# Side-chain changes in a minibinder against UPF0235 protein E6G27_06585

The target was UPF0235 protein E6G27_06585, from Actinomycetota.

Target sequence: MVEDLFEIQPPATGSDGEEAIVLRVHVQPGAGRTAVSGRYGDALKVRVAAPPEGGRANAASRAFLAELMGVKQAQVELTSGESSRSKRFRITGVEPDDARRILDGAVAEATGGGRPGGPPGRPRGAH

Starting minibinder: QSPDEEEDAFMFRKFLEFIRREMAERGLELKPEQEAVARQVFEEYWPKDMSFFKMFRIFMERIQ

A model of the two together, with the target as the first chain:
Amino acid sequence: MVEDLFEIQPPATGSDGEEAIVLRVHVQPGAGRTAVSGRYGDALKVRVAAPPEGGRANAASRAFLAELMGVKQAQVELTSGESSRSKRFRITGVEPDDARRILDGAVAEATGGGRPGGPPGRPRGAH
Amino acid sequence: QSPDEEEDAFMFRKFLEFIRREMAERGLELKPEQEAVARQVFEEYWPKDMSFFKMFRIFMERIQ
């Protein structure tokens, strides 16, 4: 029951085959290589070694997302949140099902055991 | 080398990593002769802005 991290955007008028997603990203500061650190609500949580509200974080996030999705950087466009931790990136050339697989895998790897099942807040307290 | 050529070389290495990961999930290993096929697919379709998943599907068709 976890919501997708992105919205599906239909092709723009006159742009055949330009299916896109709009990925929600929450940028947090952190040392090291840019990486997925998990989920933040309905957003992908990404650690960036730069102030989240600045242009270096925007550029690092864009390059990282292009690598993550297996597309060129030109196919990744920051569409909102230029000066905010909460950013949206439009990504073209990736099928929504492929994006979901990539994102679910990245979140699972970052949190060390896959996505939790069931409603939020239910503890797995038994041994 | 130009910046575009350096990025393409980097992305090809990432494409190979992607292929190995996807094949391993299917119980397969990437053979040395298949790396040549992966390079052919990348050189043909990466300039056309094709994603790794789309190129991977073409690659799999070519190595059947």

All structures and effects on binding described here were computed, and none has been checked by experiment.

## Helices 2 and 3

The first mutant, W46K in the binder's second helix, was far less likely to bind than the starting design, by the model. Trp46 had lain against target Gly70, Val71 and Lys72 and made a backbone hydrogen bond to Lys72. With lysine there, the binder could not be placed reliably. A broad, flat indole probably suits this loop better than a flexible chain that brings its own positive charge toward a target lysine.

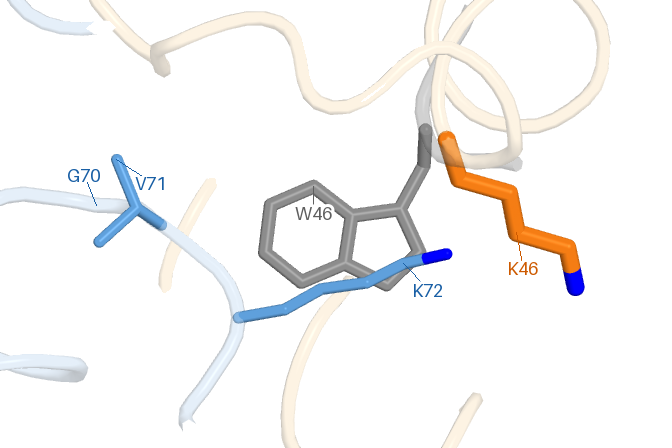
W46K laid onto the earlier pose, with the old side chain in gray, the new one in orange, and target Gly70, Val71 and Lys72 in blue. Throughout, dashed lines are the polar contacts of just the one model drawn; the text follows the consensus of the predictions, so the two can differ.

F53K, in helix 3, was also expected to hurt badly. Phe53 had rested on a target helix at Asp98, Arg101 and Ile102, and the mutant had no well-defined binding mode. Lysine could in principle pair with the aspartate, but it seems a poor substitute for a ring covering the isoleucine and the nonpolar stem of the arginine.

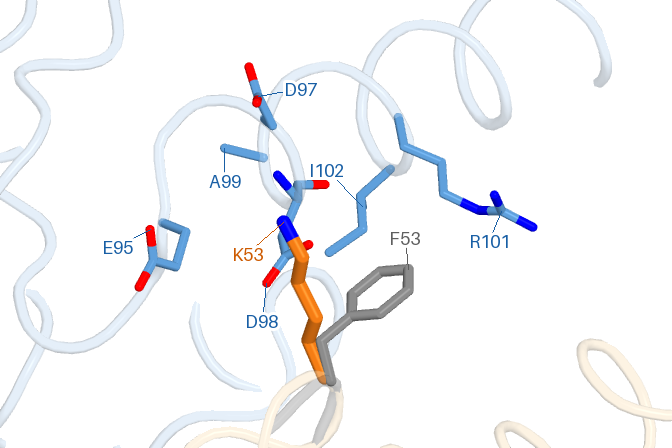
F53K superimposed on the earlier pose, among target residues including Asp98, Arg101 and Ile102.

One turn along the same helix, R57K made the modelled interface deteriorate. Arg57 had formed a salt bridge with target Asp98, and although lysine kept the charge, the binder's position became uncertain. The bridge may depend on arginine's longer reach and its flat guanidinium group, which pairs well with a carboxylate.

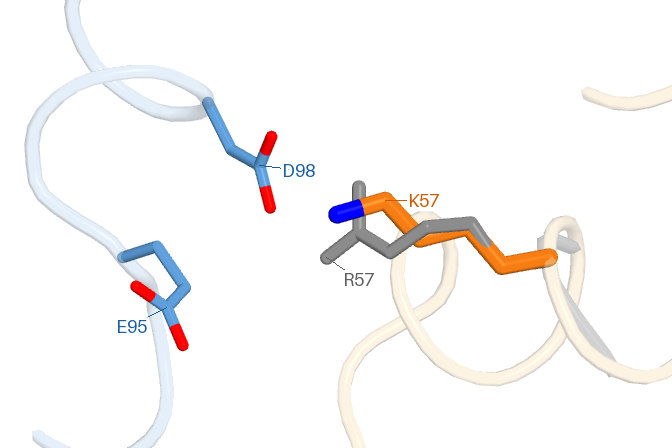
R57K laid onto the earlier pose, beside target Glu95 and Asp98.

W46Y was expected to hurt greatly, even though it kept an aromatic ring. In place of tryptophan's packing along target Gly70 to Lys72, the model offered no dependable arrangement. Taken with W46K, this suggests that the loop needs the size or shape of the indole itself.

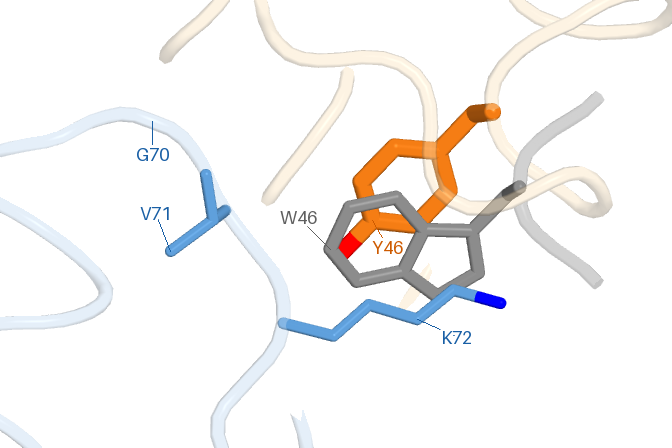
W46Y beside target Gly70, Val71 and Lys72.

With F53I, predicted binding again became much less likely. The phenylalanine's contacts with target Asp98, Arg101 and Ile102 gave way to an unresolved placement, so hydrophobicity alone appeared insufficient. Isoleucine is shorter and branches close to the backbone, and it may fail to span the surface that the ring covered.

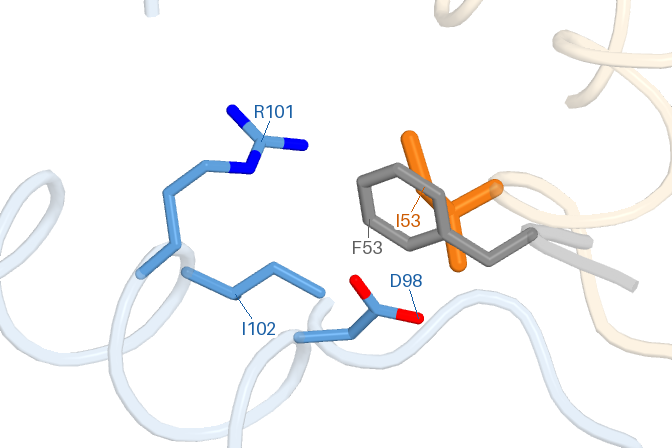
F53I with target Asp98, Arg101 and Ile102.

The neighbouring change, K54L, was expected to hurt. Binder Lys54 had packed against target Glu95, whereas the leucine mutant could not be docked with confidence. Lysine offers both a hydrocarbon stem and a positive tip, and losing that charge beside an acidic residue was a plausible cost. The starting design remained the best design so far.

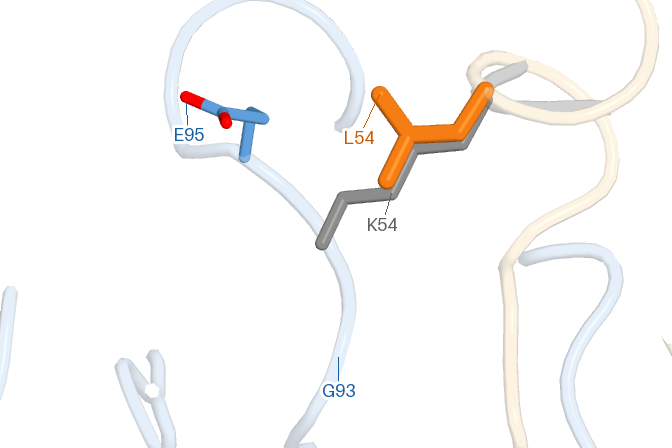
K54L overlaid on the earlier pose, near target Gly93 and Glu95.

## The loop between helices 2 and 3

D49G improved the modelled interface. Binder Asp49 had made a salt bridge with target Lys72, packed against Gln75 and formed a backbone hydrogen bond to Gln75. Glycine kept only the hydrogen bond, and binder Trp46 also lost its backbone bond to Lys72. These losses do not explain the gain, although glycine's wider range of backbone angles may have eased the turn. The D49G mutant became the best design so far.

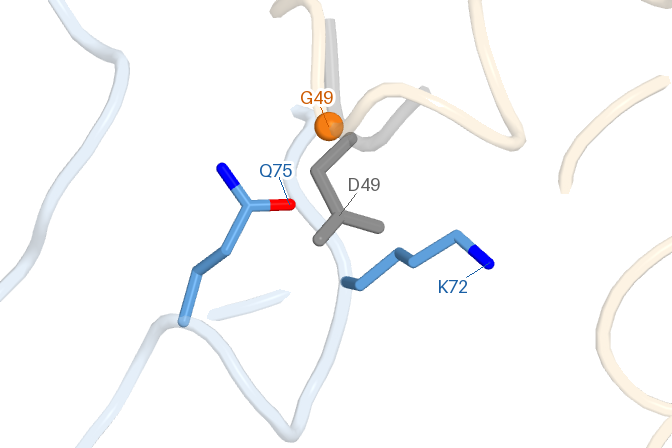
D49G with target Lys72 and Gln75.

On that background, S51D left the binder far less likely to bind, by the model. Ser51 had only grazed target Met69, Gly70, Val71 and Gly93, yet with aspartate no convincing complex emerged. A carboxylate may be hard to accommodate so near the target backbone, where it would shed water without an obvious positive partner.

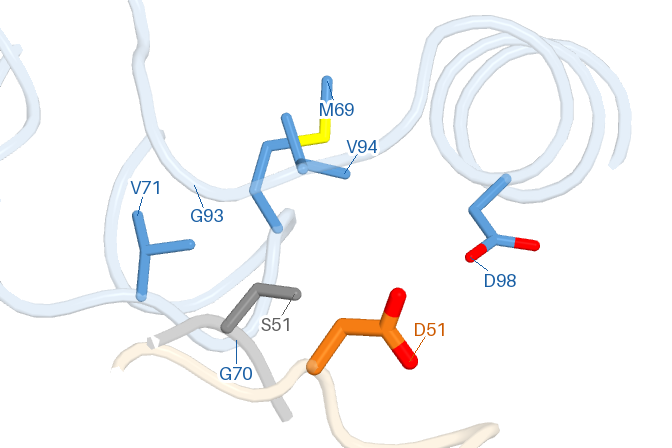
S51D among target Met69, Gly70, Val71, Gly93, Val94 and Asp98.

M50N was expected to help, and it was carried forward with D49G. Met50 had merely brushed target Gly70, and asparagine made similarly light contact with Gly70 and Gly93. The gains lay elsewhere: binder Asp8 formed a salt bridge with target Lys72, binder Met11 settled against Gly70, and binder Ser51 made a main-chain hydrogen bond with the backbone of Gly93. Asparagine is common in turns and may have favored a loop shape that seated the whole binder better.

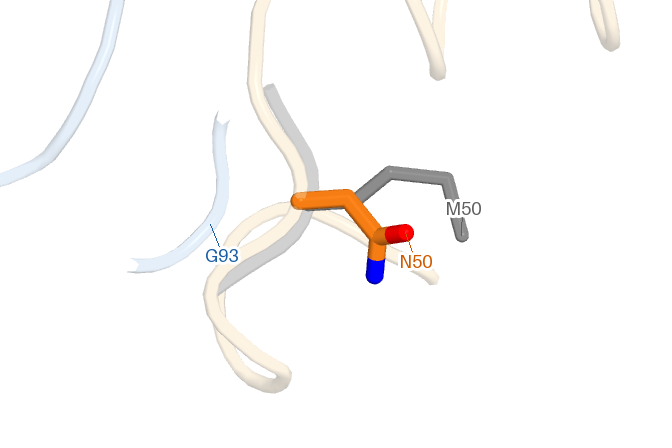
M50N beside target Gly93.

## Helix 1 and the entrance to helix 3

K14E, in helix 1, caused the modelled interface to deteriorate sharply. Lys14 had formed a salt bridge with target Glu67, and glutamate put a like charge there instead. It found a new partner in target Arg124, but binder Phe10 lost its packing on Glu67, Met11 left Gly70, and Asp8 no longer paired with Lys72. Repulsion from Glu67 probably loosened this stretch of the helix.

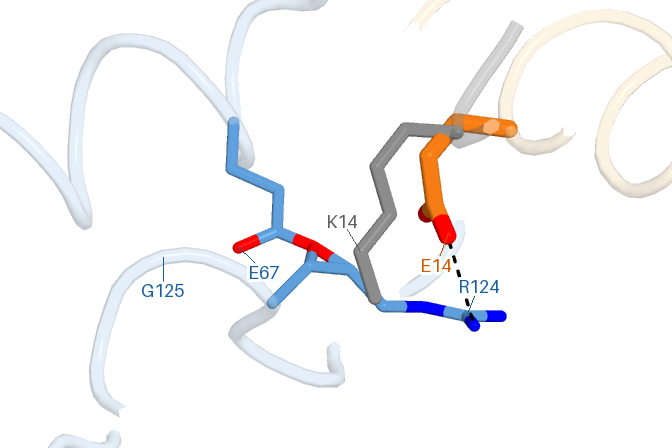
K14E with target Glu67, Arg124 and Gly125.

At the start of helix 3, F52D was expected to hurt severely. Aspartate kept both the packing on target Gly70 and the main-chain hydrogen bond that phenylalanine had made with it, while the bridge from binder Asp8 to target Lys72 disappeared. The local contacts do not account for so large an effect. One possibility is that a negative charge sits poorly near the target loop's carbonyl oxygens.

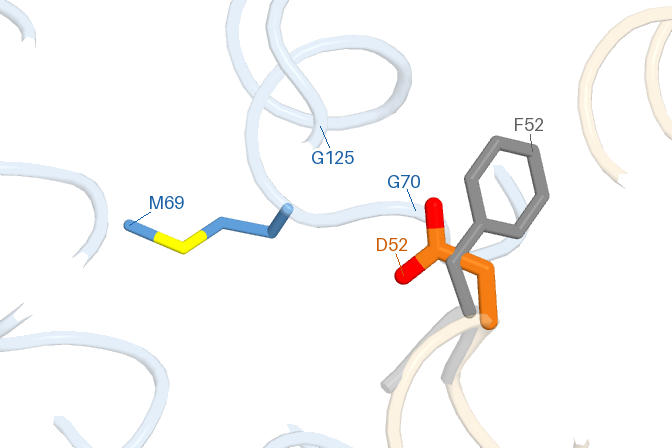
F52D near target Met69, Gly70 and Gly125.

The E7N mutant was much less likely to bind, according to the model. Glu7, early in helix 1, had hydrogen-bonded to the backbone of target Gln73, while asparagine held no lasting contact. Binder Asp8 and Met11 also parted from target Lys72 and Gly70, respectively. The shorter, neutral side chain presumably could not tether this end of the helix.

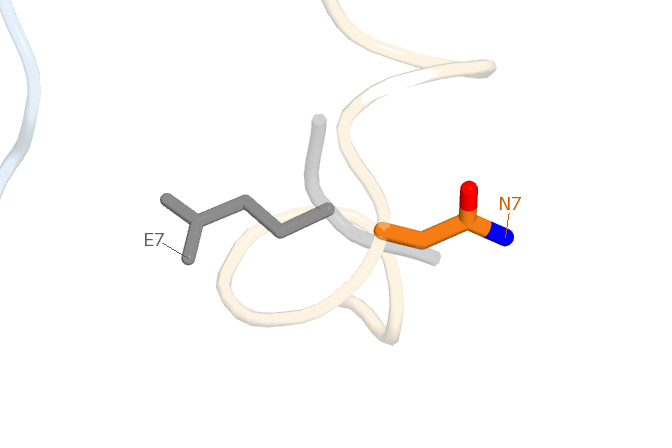
E7N with the old binder laid onto the new pose and no target residue near enough to be drawn.

S51D, now made with Asn50 in place, was again expected to hurt greatly. In this background Ser51 had been more closely engaged, bonding to the backbone of target Gly93 through both its main chain and its hydroxyl, and packing against Val94. Aspartate once more left the binder without a credible placement. Both results point to a site that prefers a small, uncharged residue.

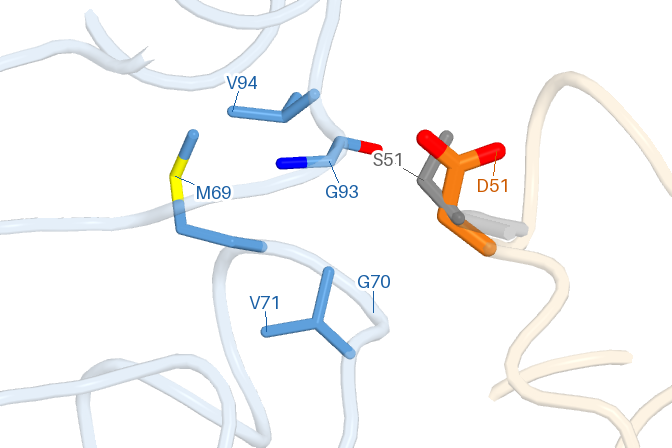
S51D with target Met69, Gly70, Val71, Gly93 and Val94.

The modelled interface deteriorated with R21W, farther along helix 1. Arg21 had made no consistent contact, and tryptophan reached Gly117, Gly118 and Pro119 near the target's C terminus, while binder Met11 lost its packing on Gly70. A tail so rich in glycine and proline is likely to be mobile, and touching it may have been poor compensation for disturbing the main site.

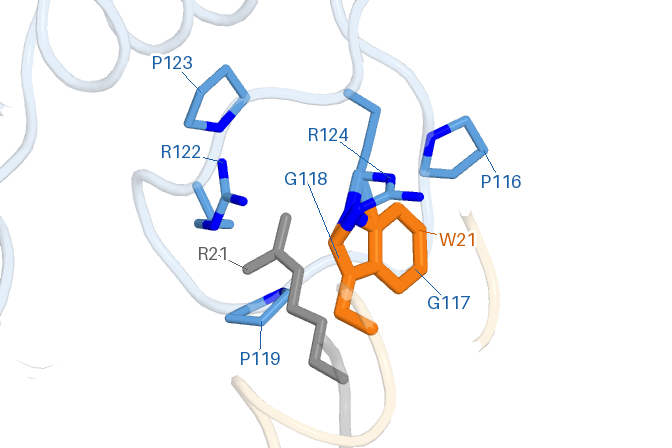
R21W beside target Pro116 to Pro119 and Arg122 to Arg124.

M11L made predicted binding far less likely. Met11 had lain against target Gly70, and with leucine the model could not settle on a bound arrangement. Because glycine has no side chain, a partner must approach its backbone closely, which slender, flexible methionine may manage better than branched leucine.

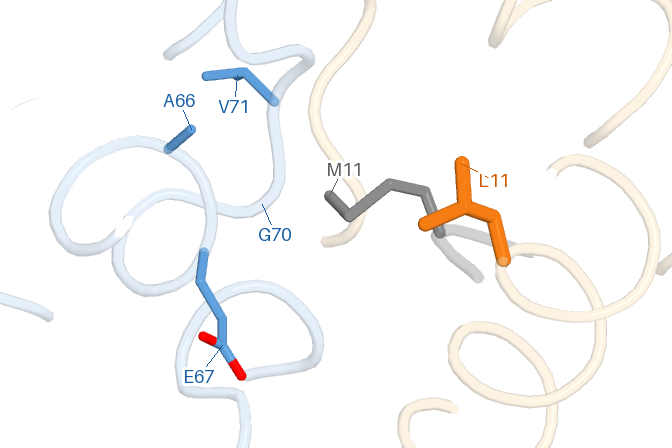
M11L with target Ala66, Glu67, Gly70 and Val71.

K14Q was expected to hurt a great deal. The salt bridge to target Glu67 vanished, glutamine found no stable partner, and the binder shifted on the target. Binder Asp8, Phe10 and Met11 lost the same contacts as in K14E. Since a neutral residue was also very costly, repulsion was probably only part of that earlier result, and the lysine's bridge itself appeared to hold helix 1 in place.

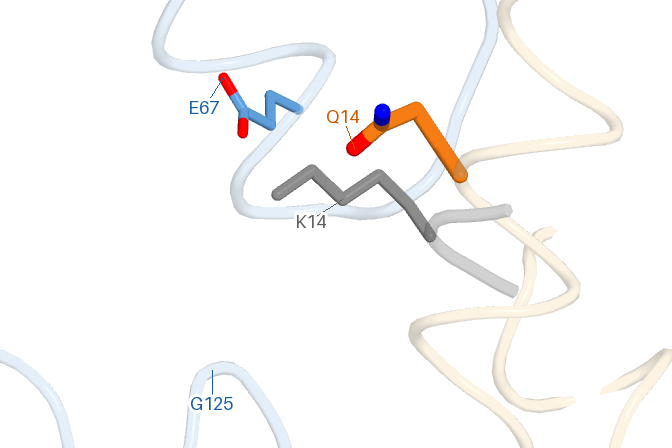
K14Q near target Glu67 and Gly125.

With F52H the modelled interface improved greatly, and this mutant became the best design so far. Histidine preserved phenylalanine's packing and main-chain hydrogen bond at target Gly70, and binder Met11 gained contact with Glu67. The bridge from binder Asp8 to target Lys72 was lost, as in F52D, so its loss alone was unlikely to explain that mutant's decline. The contacts say little about why the gain was so large. A smaller, polar ring may suit this stretch of backbone, covering it as phenylalanine did without aspartate's negative charge.

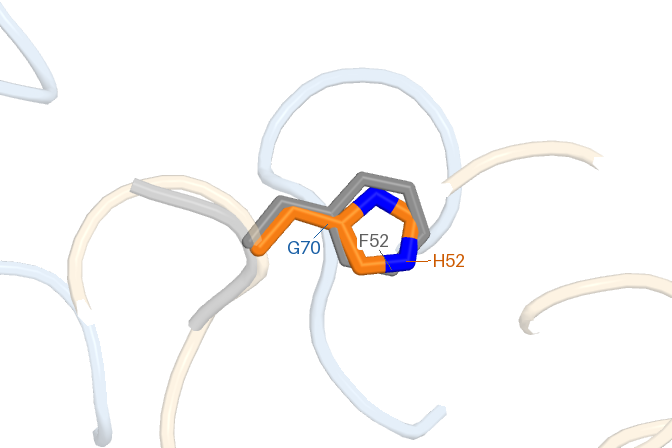
F52H against target Gly70.

E7H, made on the design carrying His52, was far less likely to bind, by the model. Glu7 had both packed against target Gln73 and hydrogen-bonded to its backbone, whereas histidine only skimmed that residue. As with E7N, the likely shortfall was a long, flexible side chain ending in a strong hydrogen-bond acceptor.

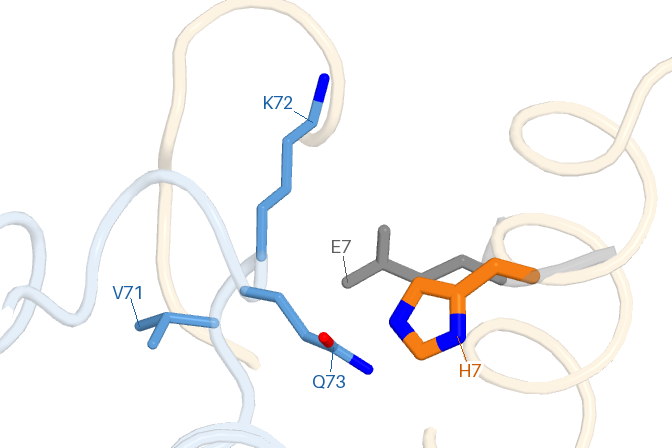
E7H beside target Val71, Lys72 and Gln73.

## The whole interface

The best design overall carried D49G, M50N and F52H, and the model made it far more likely to bind than the starting design.

Final sequence: QSPDEEEDAFMFRKFLEFIRREMAERGLELKPEQEAVARQVFEEYWPKGNSHFKMFRIFMERIQ

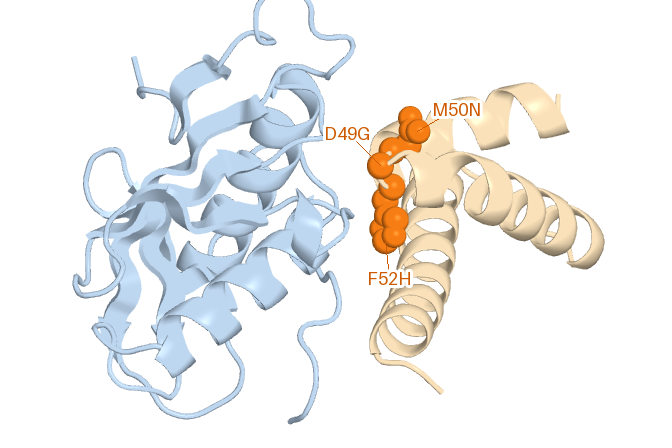
The final complex, with the target in pale blue, the binder in pale orange and the side chains that differ from the start as orange spheres.

The predictions favor a binder that covers the target loop around Gly70 and the helix bearing Asp98 with closely fitted side chains. On the binder, that means tryptophan at 46 along target Gly70 to Lys72, phenylalanine at 53 against Asp98, Arg101 and Ile102, and methionine at 11 over Glu67 and Gly70, with Phe10 also on Glu67. They also favor basic residues opposite the target's acids: binder Lys14 with Glu67, Lys54 with Glu95, and Arg57 with Asp98.

Where the target offers its backbone, the model prefers glutamate at binder position 7 for Gln73, a small, neutral serine at 51 for Gly93, and histidine's polar ring at 52 for Gly70. Glycine and asparagine suit binder positions 49 and 50, perhaps by shaping the loop. The predictions argue against negative charge at binder positions 14, 51 and 52, against removing the positive charge at 14 or 54, and against a bulky ring at 21 that reaches the target's tail. They also discourage seemingly conservative swaps at 11, 46, 53 and 57, where shape and reach appeared to matter as well as chemical class.